# An antibody Fv against an MmcQ/YjbR family DNA-binding protein

The starting design rests its heavy-chain loops on one target helix, while its light-chain loops hold the C-terminal end. The target is an MmcQ/YjbR family DNA-binding protein from Gemmatimonadota, possibly a single domain of it. All structures and outcomes here are computed, and nothing is measured.

Target sequence: MSAADLPADAGPPADRNALDRVRAICLSLPEAFEQAAWGEPTFRVRKKIFAMHASAGTHHGRGRDGLWCAAPVGVQQMLVRARPDAYFIPPYVGVKGWIGIHIDAVDDAELRGLIIQSYCRIAPRKLQALVED

Starting design: VH: QVQLQQPGAELVKPGASVKLSCKASGYTLFSVYTNWVKQRPGQGLEWIGNIRFLWQITHYNEKFKNKATLTVDTSSSTAYMQLSSLTSDDSAVYYCANKRSGPMYWGQGTLVTVSA VL: DIVMTQAAPSVPVTPGESVSISCRSSKSVQYNEGKTYLYWFLQRPGQSPQLLIYRNGNRQSGVPDRFSGSGSGTAFTLRISRVEAEDVGVYYCLQNFEVQKTFGAGTKLELK

Here is the predicted structure of the unmutated complex.
């Protein structure tokens, strides 16, 4: 549906729990598991974090549910500049080039792509081979 | 409508290199692996390798590790495969393919002919 | 590398018949006790390949329900019920389990 087709009574997108969208993607990945850190879900493979959730109601969330993923050199700046409504520099790990995602500003395909690239950076090659798009 | 556009044919000389393109339309390559597959005339399919966009994470069939080099160009939504040191054994159709949340898409293939 | 063997290079069939195409892998393509990374493709004459079955028994969207995949361990079968003229082509199995993906040599479905 294009923006021109939105009904007059359409509010924000149906309130699907942002964390549920993230969990559906993250936990579908081979050997991925959820473990809390600082009261927030983190998603890990072989004990290493590939994604970190930041709740809207915390100061780390800044009023919107966020997901932090690793990104290659230069990608953080590119995404934030191109789409500042969807991407931001997260606290703590932003200095290492991680990208923050406003979950409500991206569709599932884009969210999945960002999660998968972060996962594949740290997962063993055997597990990378099992990832399906 | 997603399409993967490949040039139809490339005529090249032995010992040269060729760079094959696979341009996505209808979405970016951002979120998927692009796979490359070889098919020699009258023969079956061989997986060459794949590349995932942002980290440029590549996986190669060991047979092709020193023959093929996979890259991507973000600005043009194009995946590339360079084939080096071409011989007659490299004469084949080369397909690109990817899958995005459902259907799998294949290019129409590029016929590479290595001829003196 | 995992070798994928399709013992029959061709299978003749009469339209309306059911047919099975076999594929064996040199070792398991199942991850632990979970998913089985066995895929089936069809390449019709003059066309690019198309995905029919992913992860052994899952039919790709748009594929008719007369196509089904089954099997376990190292032995797999693509079953086509009530074969139609449009089903003519070469069928390939693929293991998508290891980093180095490998296809079977193909089985050509021919109308009698």
């Amino acid at each position: 549906m294009s923006a021109a087709d939105l009904p007059a009574d359409a509010g924000p997108p149906a309130d699907r729990n942002a964390l549920d969208r993230v969990r559906a993607i993250c936990l579908s990945l081979p050997e991925a598991f959820e473990q809390a850190a600082w009261g927030e879900p983190t998603f890990r493979v072989r004990k290493k974090i590939f994604a970190m959730h930041a709740s809207a109601g915390t100061h780390h969330g800044r009023g919107r549910d966020g997901l932090w993923c690793a990104a290659p050199v230069g990608v953080q700046q590119m995404l934030v500049r191109a789409r500042p409504d969807a991407y931001f520099i997260p606290p703590y790990v932003g200095v290492k080039g991680w990208i923050g995602i406003h979950i409500d500003a991206v569709d599932d395909a884009e969210l999945r792509g960002l999660i998968i690239q972060s996962y594949c950076r740290i997962a063993p090659r055997k597990l990378q081979a099992l990832v399906e798009d | 409508q997603v399409q993967l556009q490949q040039p139809g044919a490339e005529l090249v000389k032995p010992g040269a290199s060729v760079k094959l393109s696979c341009k996505a339309s209808g979405y970016t390559l951002f979120s998927v692996y692009t796979n490359w597959v070889k098919q020699r005339p009258g023969q079956g399919l061989e997986w060459i390798g794949n590349i995932r966009f942002l980290w440029q994470i590549t996986h190669y069939n060991e047979k092709f590790k020193n023959k093929a080099t996979l890259t991507v160009d973000t600005s043009s939504s194009t995946a590339y495969m360079q084939l080096s040191s071409l011989t007659s054994d490299d004469s084949a159709v080369y397909y690109c393919a990817n899958k995005r949340s459902g259907p799998m898409y294949w290019g129409q293939g590029t016929l590479v002919t290595v001829s003196a | 590398d995992i070798v994928m063997t399709q013992a029959a290079p061709s299978v003749p069939v009469t339209p309306g018949e059911s047919v099975s195409i076999s594929c064996r892998s040199s070792k398991s393509v199942q991850y632990n006790e979970g998913k089985t990374y066995l895929y089936w493709f069809l390449q019709r004459p003059g066309q690019s390949p198309q995905l029919l079955i992913y992860r052994n028994g899952n039919r790709q969207s748009g594929v008719p329900d007369r196509f089904s995949g089954s099997g376990s361990g190292t032995a797999f079968t693509l079953r086509i019920s009530r074969v139609e003229a449009e089903d003519v082509g070469v069928y390939y199995c693929l293991q998508n389990f290891e980093v180095q993906k490998t296809f079977g040599a193909g089985t050509k479905l021919e109308l009698k």

Numbering is sequential along each chain. Heavy-chain Trp55 lies against target Ala70 to Pro72, Gln117 and Arg121, and light-chain tyrosines reach target Leu130 and Glu132. Each variant is built on and compared with the current lead, initially this design.

## Heavy-chain p.Val32Ser and p.Leu54Tyr, light-chain p.Tyr39Glu

What do more polar residues do in CDR-H1, H2 and L1? Predicted binding is reduced. Heavy-chain Ser32 leaves target Asp133, and Tyr54 only grazes target Val75, where leucine also met Pro72 and Gln117. Light-chain Glu39 loses the hydrogen bond to target Glu132, plausibly through charge repulsion.

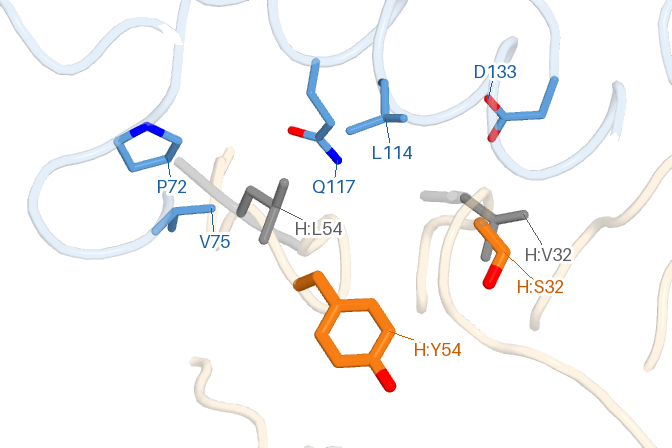
Heavy-chain p.Leu54Tyr and p.Val32Ser near target Val75 and Asp133, with old side chains gray, new ones orange and target residues blue. Only one of the repeated predictions is pictured each time, with dashes for its possible hydrogen bonds; the discussion ignores those that don't recur across predictions.

## Heavy-chain p.Ser31Phe and p.Leu54Phe, light-chain p.Tyr39His

How do new rings fare in these loops? Predicted affinity decreases sharply, and no reliable pose emerges. Phenylalanines may crowd the heavy chain near target Gly113 and Val75, while light-chain histidine may fall short of target Glu132.

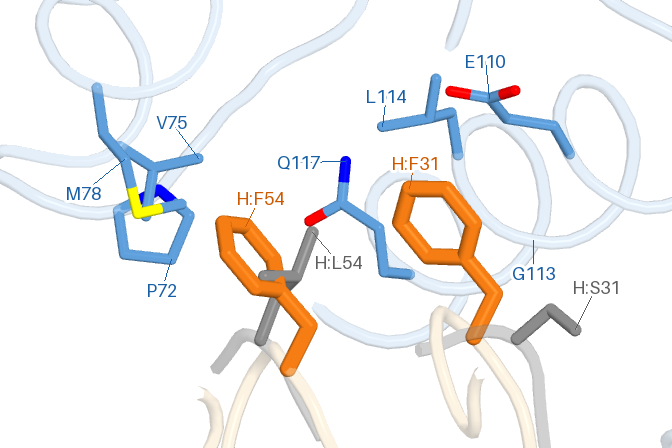
Heavy-chain p.Leu54Phe and p.Ser31Phe laid onto the earlier pose, near target Val75 and Gly113.

## Heavy-chain p.Ser31Gly and p.Arg52Lys, light-chain p.Tyr31Asn

What if all three side chains shrink? The variant ranks far lower, with its placement uncertain. The heavy-chain residues made only glancing contacts. Light-chain Tyr31, in CDR-L1, hydrogen-bonded to target Glu31 and covered Leu127 and Leu130, a span probably beyond asparagine.

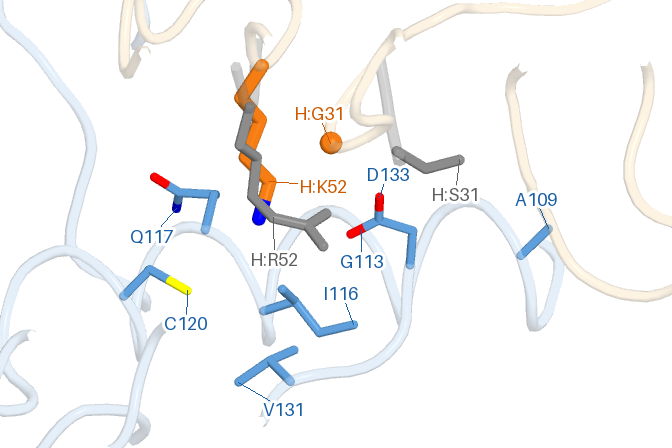
Heavy-chain p.Arg52Lys and p.Ser31Gly near target Gly113, Gln117 and Asp133.

## Heavy-chain p.Tyr33Asp and p.Arg52Glu, light-chain p.Tyr31Phe

What comes of adding two acids and removing a hydroxyl? Predicted binding is greatly reduced, with no dependable pose. Both heavy-chain positions sat near target Asp133, which could repel acids. Light-chain phenylalanine cannot make tyrosine's hydrogen bond to target Glu31.

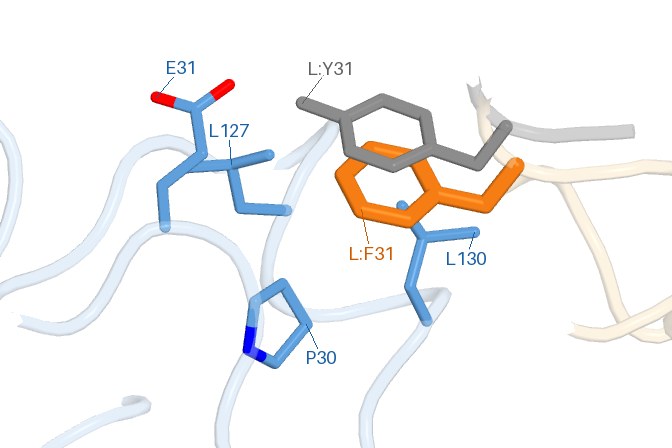
Light-chain p.Tyr31Phe near target Glu31, Leu127 and Leu130.

## Heavy-chain p.Lys99Leu, light-chain p.Tyr31Ile and p.Arg55Gln

What happens when two positive charges and a ring go? This is predicted to impair binding severely, leaving the pose unresolved. Light-chain Arg55, in CDR-L2, formed a salt bridge with target Glu132, and Tyr31 supplied both ring and hydroxyl. Heavy-chain Lys99 only brushed target Asp133.

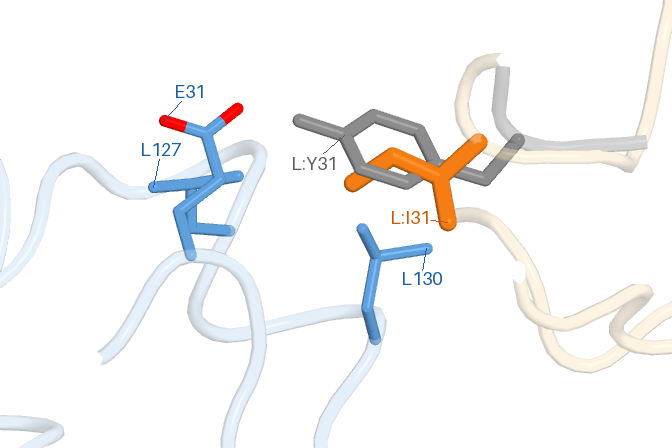
Light-chain p.Tyr31Ile near target Glu31, Leu127 and Leu130.

## Heavy-chain p.Arg52Lys and p.Trp55Met, light-chain p.Phe97Trp

How does trading bulk between CDR-H2 and L3 work out? The variant ranks much lower and has no trustworthy pose. Heavy-chain methionine lacks the flat face that tryptophan offered target Pro72 and Gln117. Light-chain tryptophan may be too large beside target Leu130.

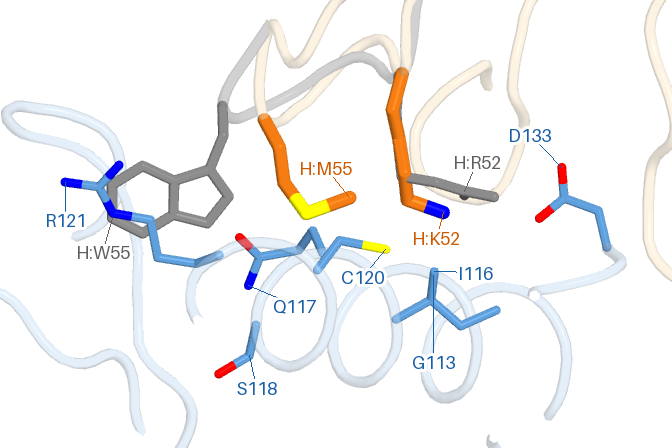
Heavy-chain p.Trp55Met and p.Arg52Lys laid onto the earlier pose, near target Gln117 and Arg121.

## Heavy-chain p.Trp55Ile, light-chain p.Tyr31Arg and p.Arg55Asn

What follows from replacing two aromatics and an arginine? Predicted affinity decreases steeply, and the placement is unsettled. The rings beside target Pro72 and Leu130 both go, as does the charge paired with Glu132, so the cause cannot be narrowed down.

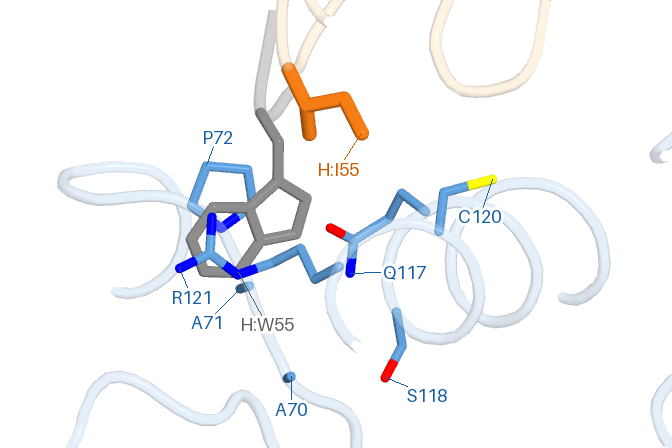
Heavy-chain p.Trp55Ile near target Pro72, Gln117 and Arg121.

## Heavy-chain p.Phe30Gly, p.Thr58Asp and p.Ser101Thr

What does one change in each heavy-chain CDR do? Predicted binding is reduced. Gly30 has no side chain to cover target Leu114, Asp58 still just skims target Arg125, and Thr101 makes no lasting contact. The pose shifts, and heavy-chain Leu54 loses its packing against target Val75 and Gln117.

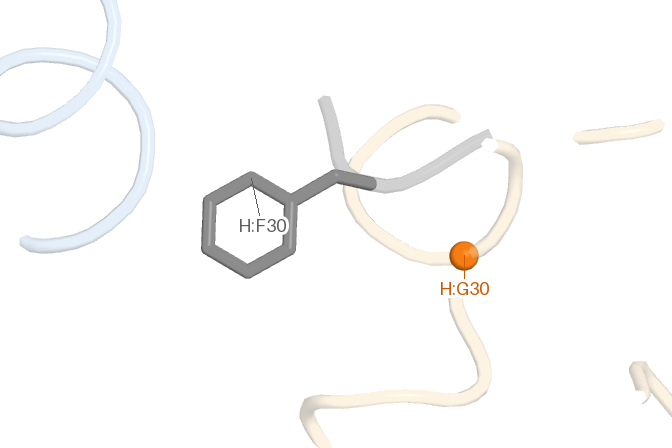
Heavy-chain p.Phe30Gly, with the old binder laid onto the new pose and no target residue close enough to draw.

## Heavy-chain p.Phe30Ile, p.Ser31Asn and p.Trp55Phe

How does reshaping CDR-H1 and H2 turn out? Predicted binding is improved, and this becomes the current lead. Heavy-chain Asn31 hydrogen-bonds to target Gln117 and the Gly113 backbone, which serine merely grazed. Phe55 gives up tryptophan's hydrogen bonds but stays against target Pro72, Gln117 and Arg121, while Ile30 leaves target Leu114. The amide's new bonds may outweigh these losses, though no change is tested alone.

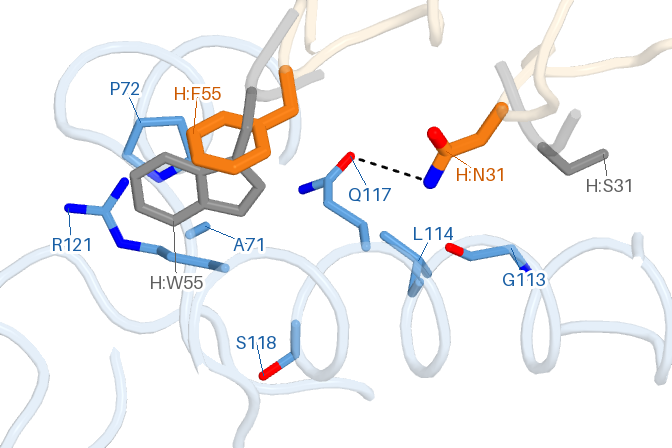
Heavy-chain p.Trp55Phe and p.Ser31Asn near target Pro72, Gly113 and Gln117.

## Heavy-chain p.Phe53Trp, light-chain p.Phe97Trp and p.Glu98Gly

What do two larger rings and a glycine bring? The variant ranks far lower, without a credible pose. Light-chain Phe97 lay against target Lys126 and Leu130, where tryptophan again may not fit. The other two residues had only marginal contacts.

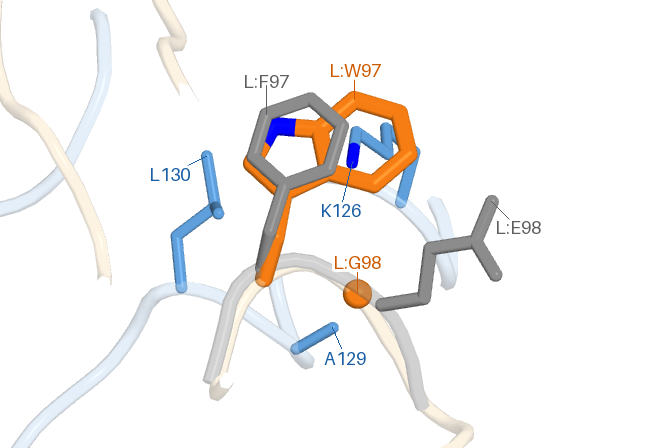
Light-chain p.Phe97Trp and p.Glu98Gly laid onto the earlier pose, near target Lys126, Ala129 and Leu130.

## Heavy-chain p.Phe55Glu and p.Arg100Lys, light-chain p.Tyr39Ala

What if two rings give way and arginine becomes lysine? Predicted binding is strongly reduced, and the pose is uncertain. Heavy-chain glutamate probably covers target Pro72 poorly, though lysine keeps the charge that paired with target Asp107. Light-chain alanine cannot hydrogen-bond through its side chain to target Glu132.

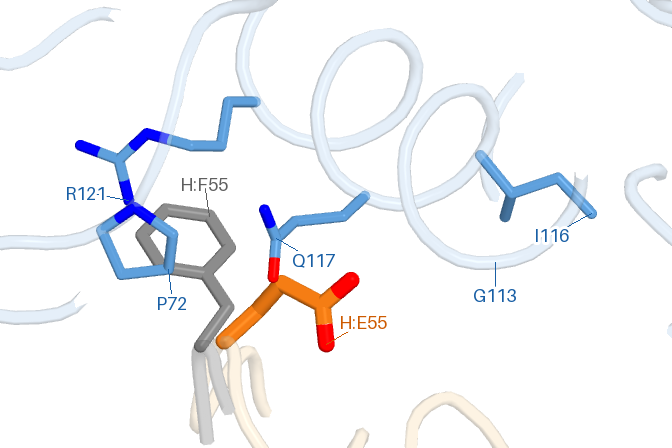
Heavy-chain p.Phe55Glu near target Pro72, Gln117 and Arg121.

## Heavy-chain p.Arg100Tyr, light-chain p.Asn96Thr and p.Glu98Asp

How do changes in both CDR3 loops fare? They are predicted to improve binding and are carried forward. Heavy-chain Tyr100 keeps contact with target Ala109 but drops the Asp107 salt bridge, and both new light-chain residues remain peripheral. The gain may be indirect: light-chain Tyr37 now meets target Glu132 and hydrogen-bonds to the Leu130 backbone, while the heavy-chain Thr58 backbone bonds to target Arg125.

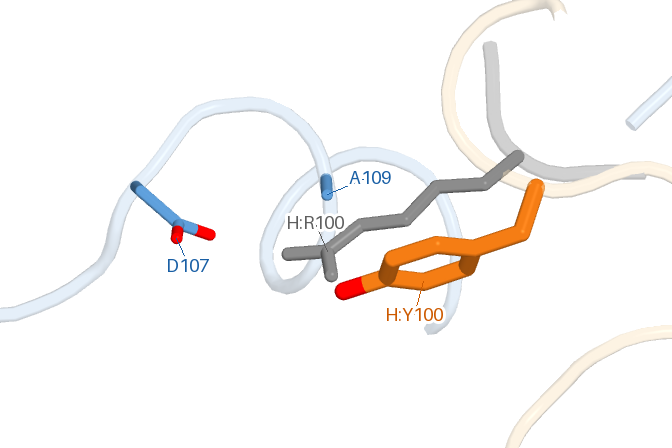
Heavy-chain p.Arg100Tyr near target Asp107 and Ala109.

## Heavy-chain p.Tyr33Val and p.Lys99Asn, light-chain p.Phe97Tyr

What results from trimming two side chains and adding a hydroxyl? Predicted affinity increases, making this the current lead. Heavy-chain Val33 and Asn99 retain only faint contact with target Asp133, while light-chain Tyr97 settles against target Leu130. The pose shifts: heavy-chain Ile30 gains target Glu110, Gly113 and Gln117, although Asn31 loses its bond to target Gly113. The benefit may lie in this reseating.

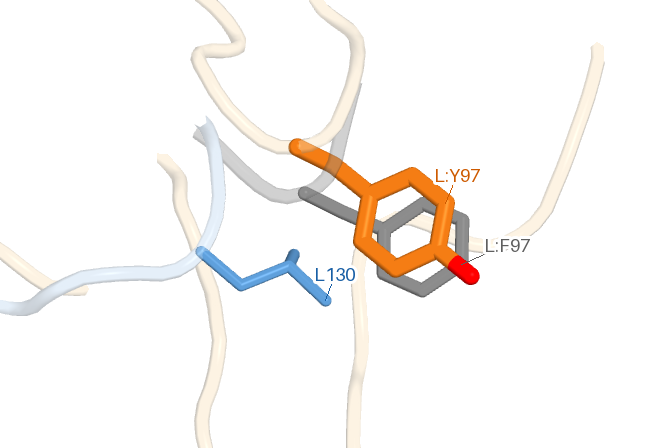
Light-chain p.Phe97Tyr beside target Leu130.

## Heavy-chain p.Arg52Gln, p.Ile57Val and p.Ser101Gly

What do smaller residues do in CDR-H2 and H3? The variant ranks lower. Heavy-chain Gln52 keeps target Gln117 but loses Cys120 and the Asp133 salt bridge, a plausible cost. Val57 trades target Gln117 for Arg121, and Gly101 stays marginal. New heavy-chain hydrogen bonds to target Glu132 apparently do not compensate.

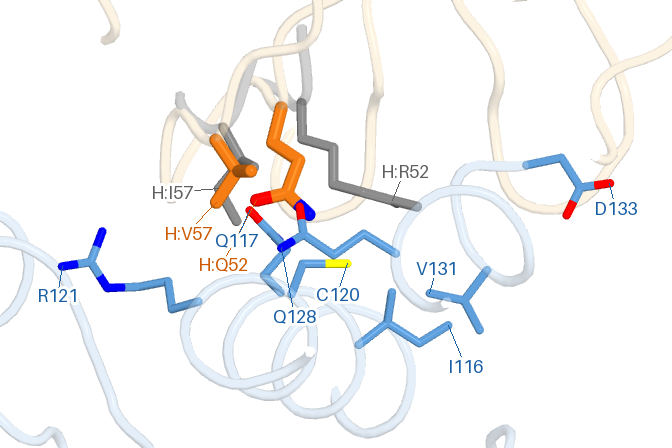
Heavy-chain p.Arg52Gln and p.Ile57Val near target Gln117, Cys120 and Asp133.

## Heavy-chain p.Gly102Ser, light-chain p.Tyr31Gly and p.Tyr37Ser

What happens when CDR-H3 gains a serine and CDR-L1 sheds two rings? Predicted affinity decreases greatly. All three positions lose steady contact. The light-chain tyrosines both lay against target Leu130, which small residues probably cannot cover, and heavy-chain Gly102 made a backbone-to-backbone hydrogen bond with target Asp133.

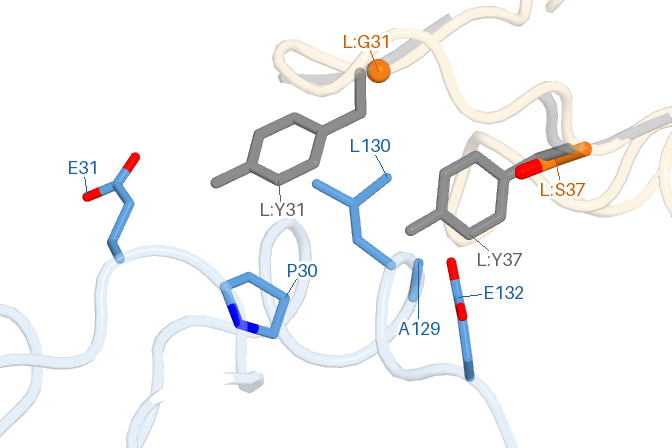
Light-chain p.Tyr37Ser and p.Tyr31Gly near target Pro30, Leu130 and Glu132.

## Heavy-chain p.Arg52Leu and p.Phe55Met, light-chain p.Lys101Ile

How do three nonpolar, ringless residues perform? They are predicted to impair binding heavily, and no firm pose is found. Heavy-chain leucine cannot pair with target Asp133, and methionine replaces a ring nestled among target Ala71, Pro72, Val75, Leu114 and Gln117. Light-chain Lys101 only skimmed target Ala129.

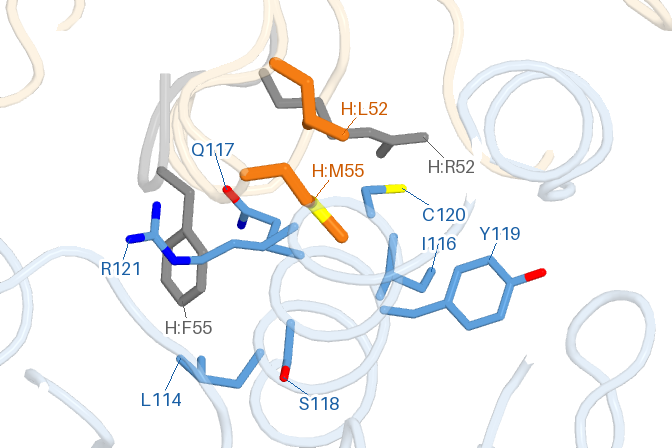
Heavy-chain p.Phe55Met and p.Arg52Leu laid onto the earlier pose, near target Leu114, Gln117 and Cys120.

## Heavy-chain p.Val33Lys and p.Leu54Ile, light-chain p.Arg55Met

What if a positive charge moves between chains and leucine becomes isoleucine? Predicted binding is essentially unchanged, so the current lead stays. Heavy-chain Lys33 gains a salt bridge to target Asp133, while light-chain Met55 touches target Glu132 without one, and these effects may cancel. Heavy-chain Ile54 meets target Met78 instead of Val75, Leu114 and Gln117.

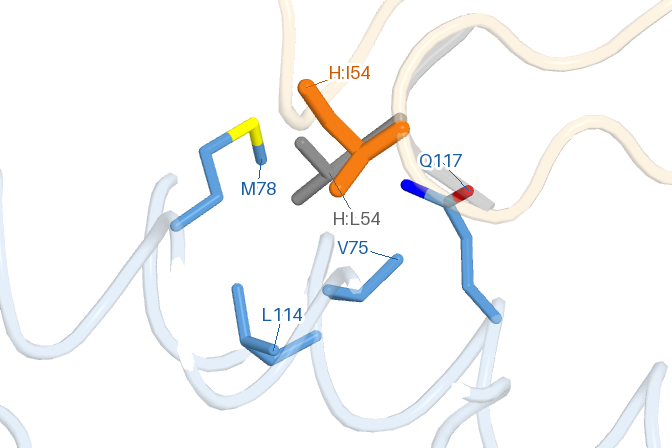
Heavy-chain p.Leu54Ile near target Val75, Met78 and Leu114.

## The resulting design

The best design carries heavy-chain p.Phe30Ile, p.Ser31Asn, p.Tyr33Val, p.Trp55Phe, p.Lys99Asn and p.Arg100Tyr, with light-chain p.Asn96Thr, p.Phe97Tyr and p.Glu98Asp. It ranks far higher than the start, and its interface is predicted with confidence.

Final design: VH: QVQLQQPGAELVKPGASVKLSCKASGYTLINVVTNWVKQRPGQGLEWIGNIRFLFQITHYNEKFKNKATLTVDTSSSTAYMQLSSLTSDDSAVYYCANNYSGPMYWGQGTLVTVSA VL: DIVMTQAAPSVPVTPGESVSISCRSSKSVQYNEGKTYLYWFLQRPGQSPQLLIYRNGNRQSGVPDRFSGSGSGTAFTLRISRVEAEDVGVYYCLQTYDVQKTFGAGTKLELK

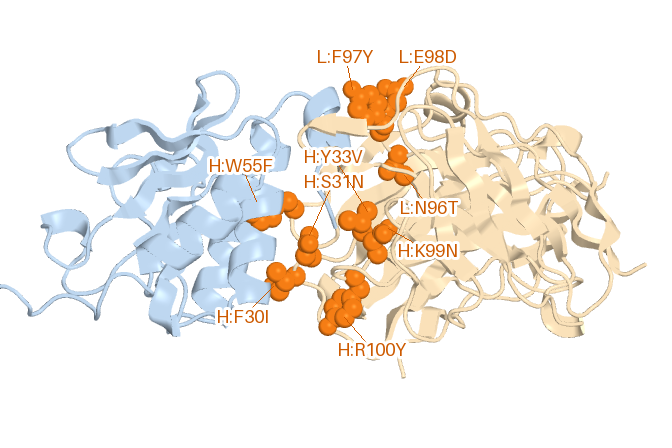
The whole final complex, with the target pale blue, the binder pale orange and side chains that differ from the start as orange spheres.

## What this target wants

Because changes come in groups, these preferences are inferences. Around target Pro72, Val75, Leu114 and Gln117, the predictions favor an aromatic ring at heavy-chain 55 beside a leucine at 54. They favor heavy-chain Ile30 and Asn31 against target Gly113, with Ile57 against Cys120 and His59 hydrogen-bonded to Gln128.

At target Leu130 they favor tyrosines at light-chain 31, 37 and 97. The acidic tail suits positive partners: heavy-chain Arg52 for target Asp133, and light-chain Lys35 and Arg55 for target Glu132, though the last can go without predicted loss in a variant that adds heavy-chain Lys33. Heavy-chain Gly102 supplies a backbone bond to the same tail.

The predictions disfavor variants with nonaromatic residues at heavy-chain 55, rings at heavy-chain 54, tryptophan at light-chain 97, acids facing the tail, or any tested replacement of heavy-chain Arg52 or light-chain Tyr31 and Tyr39.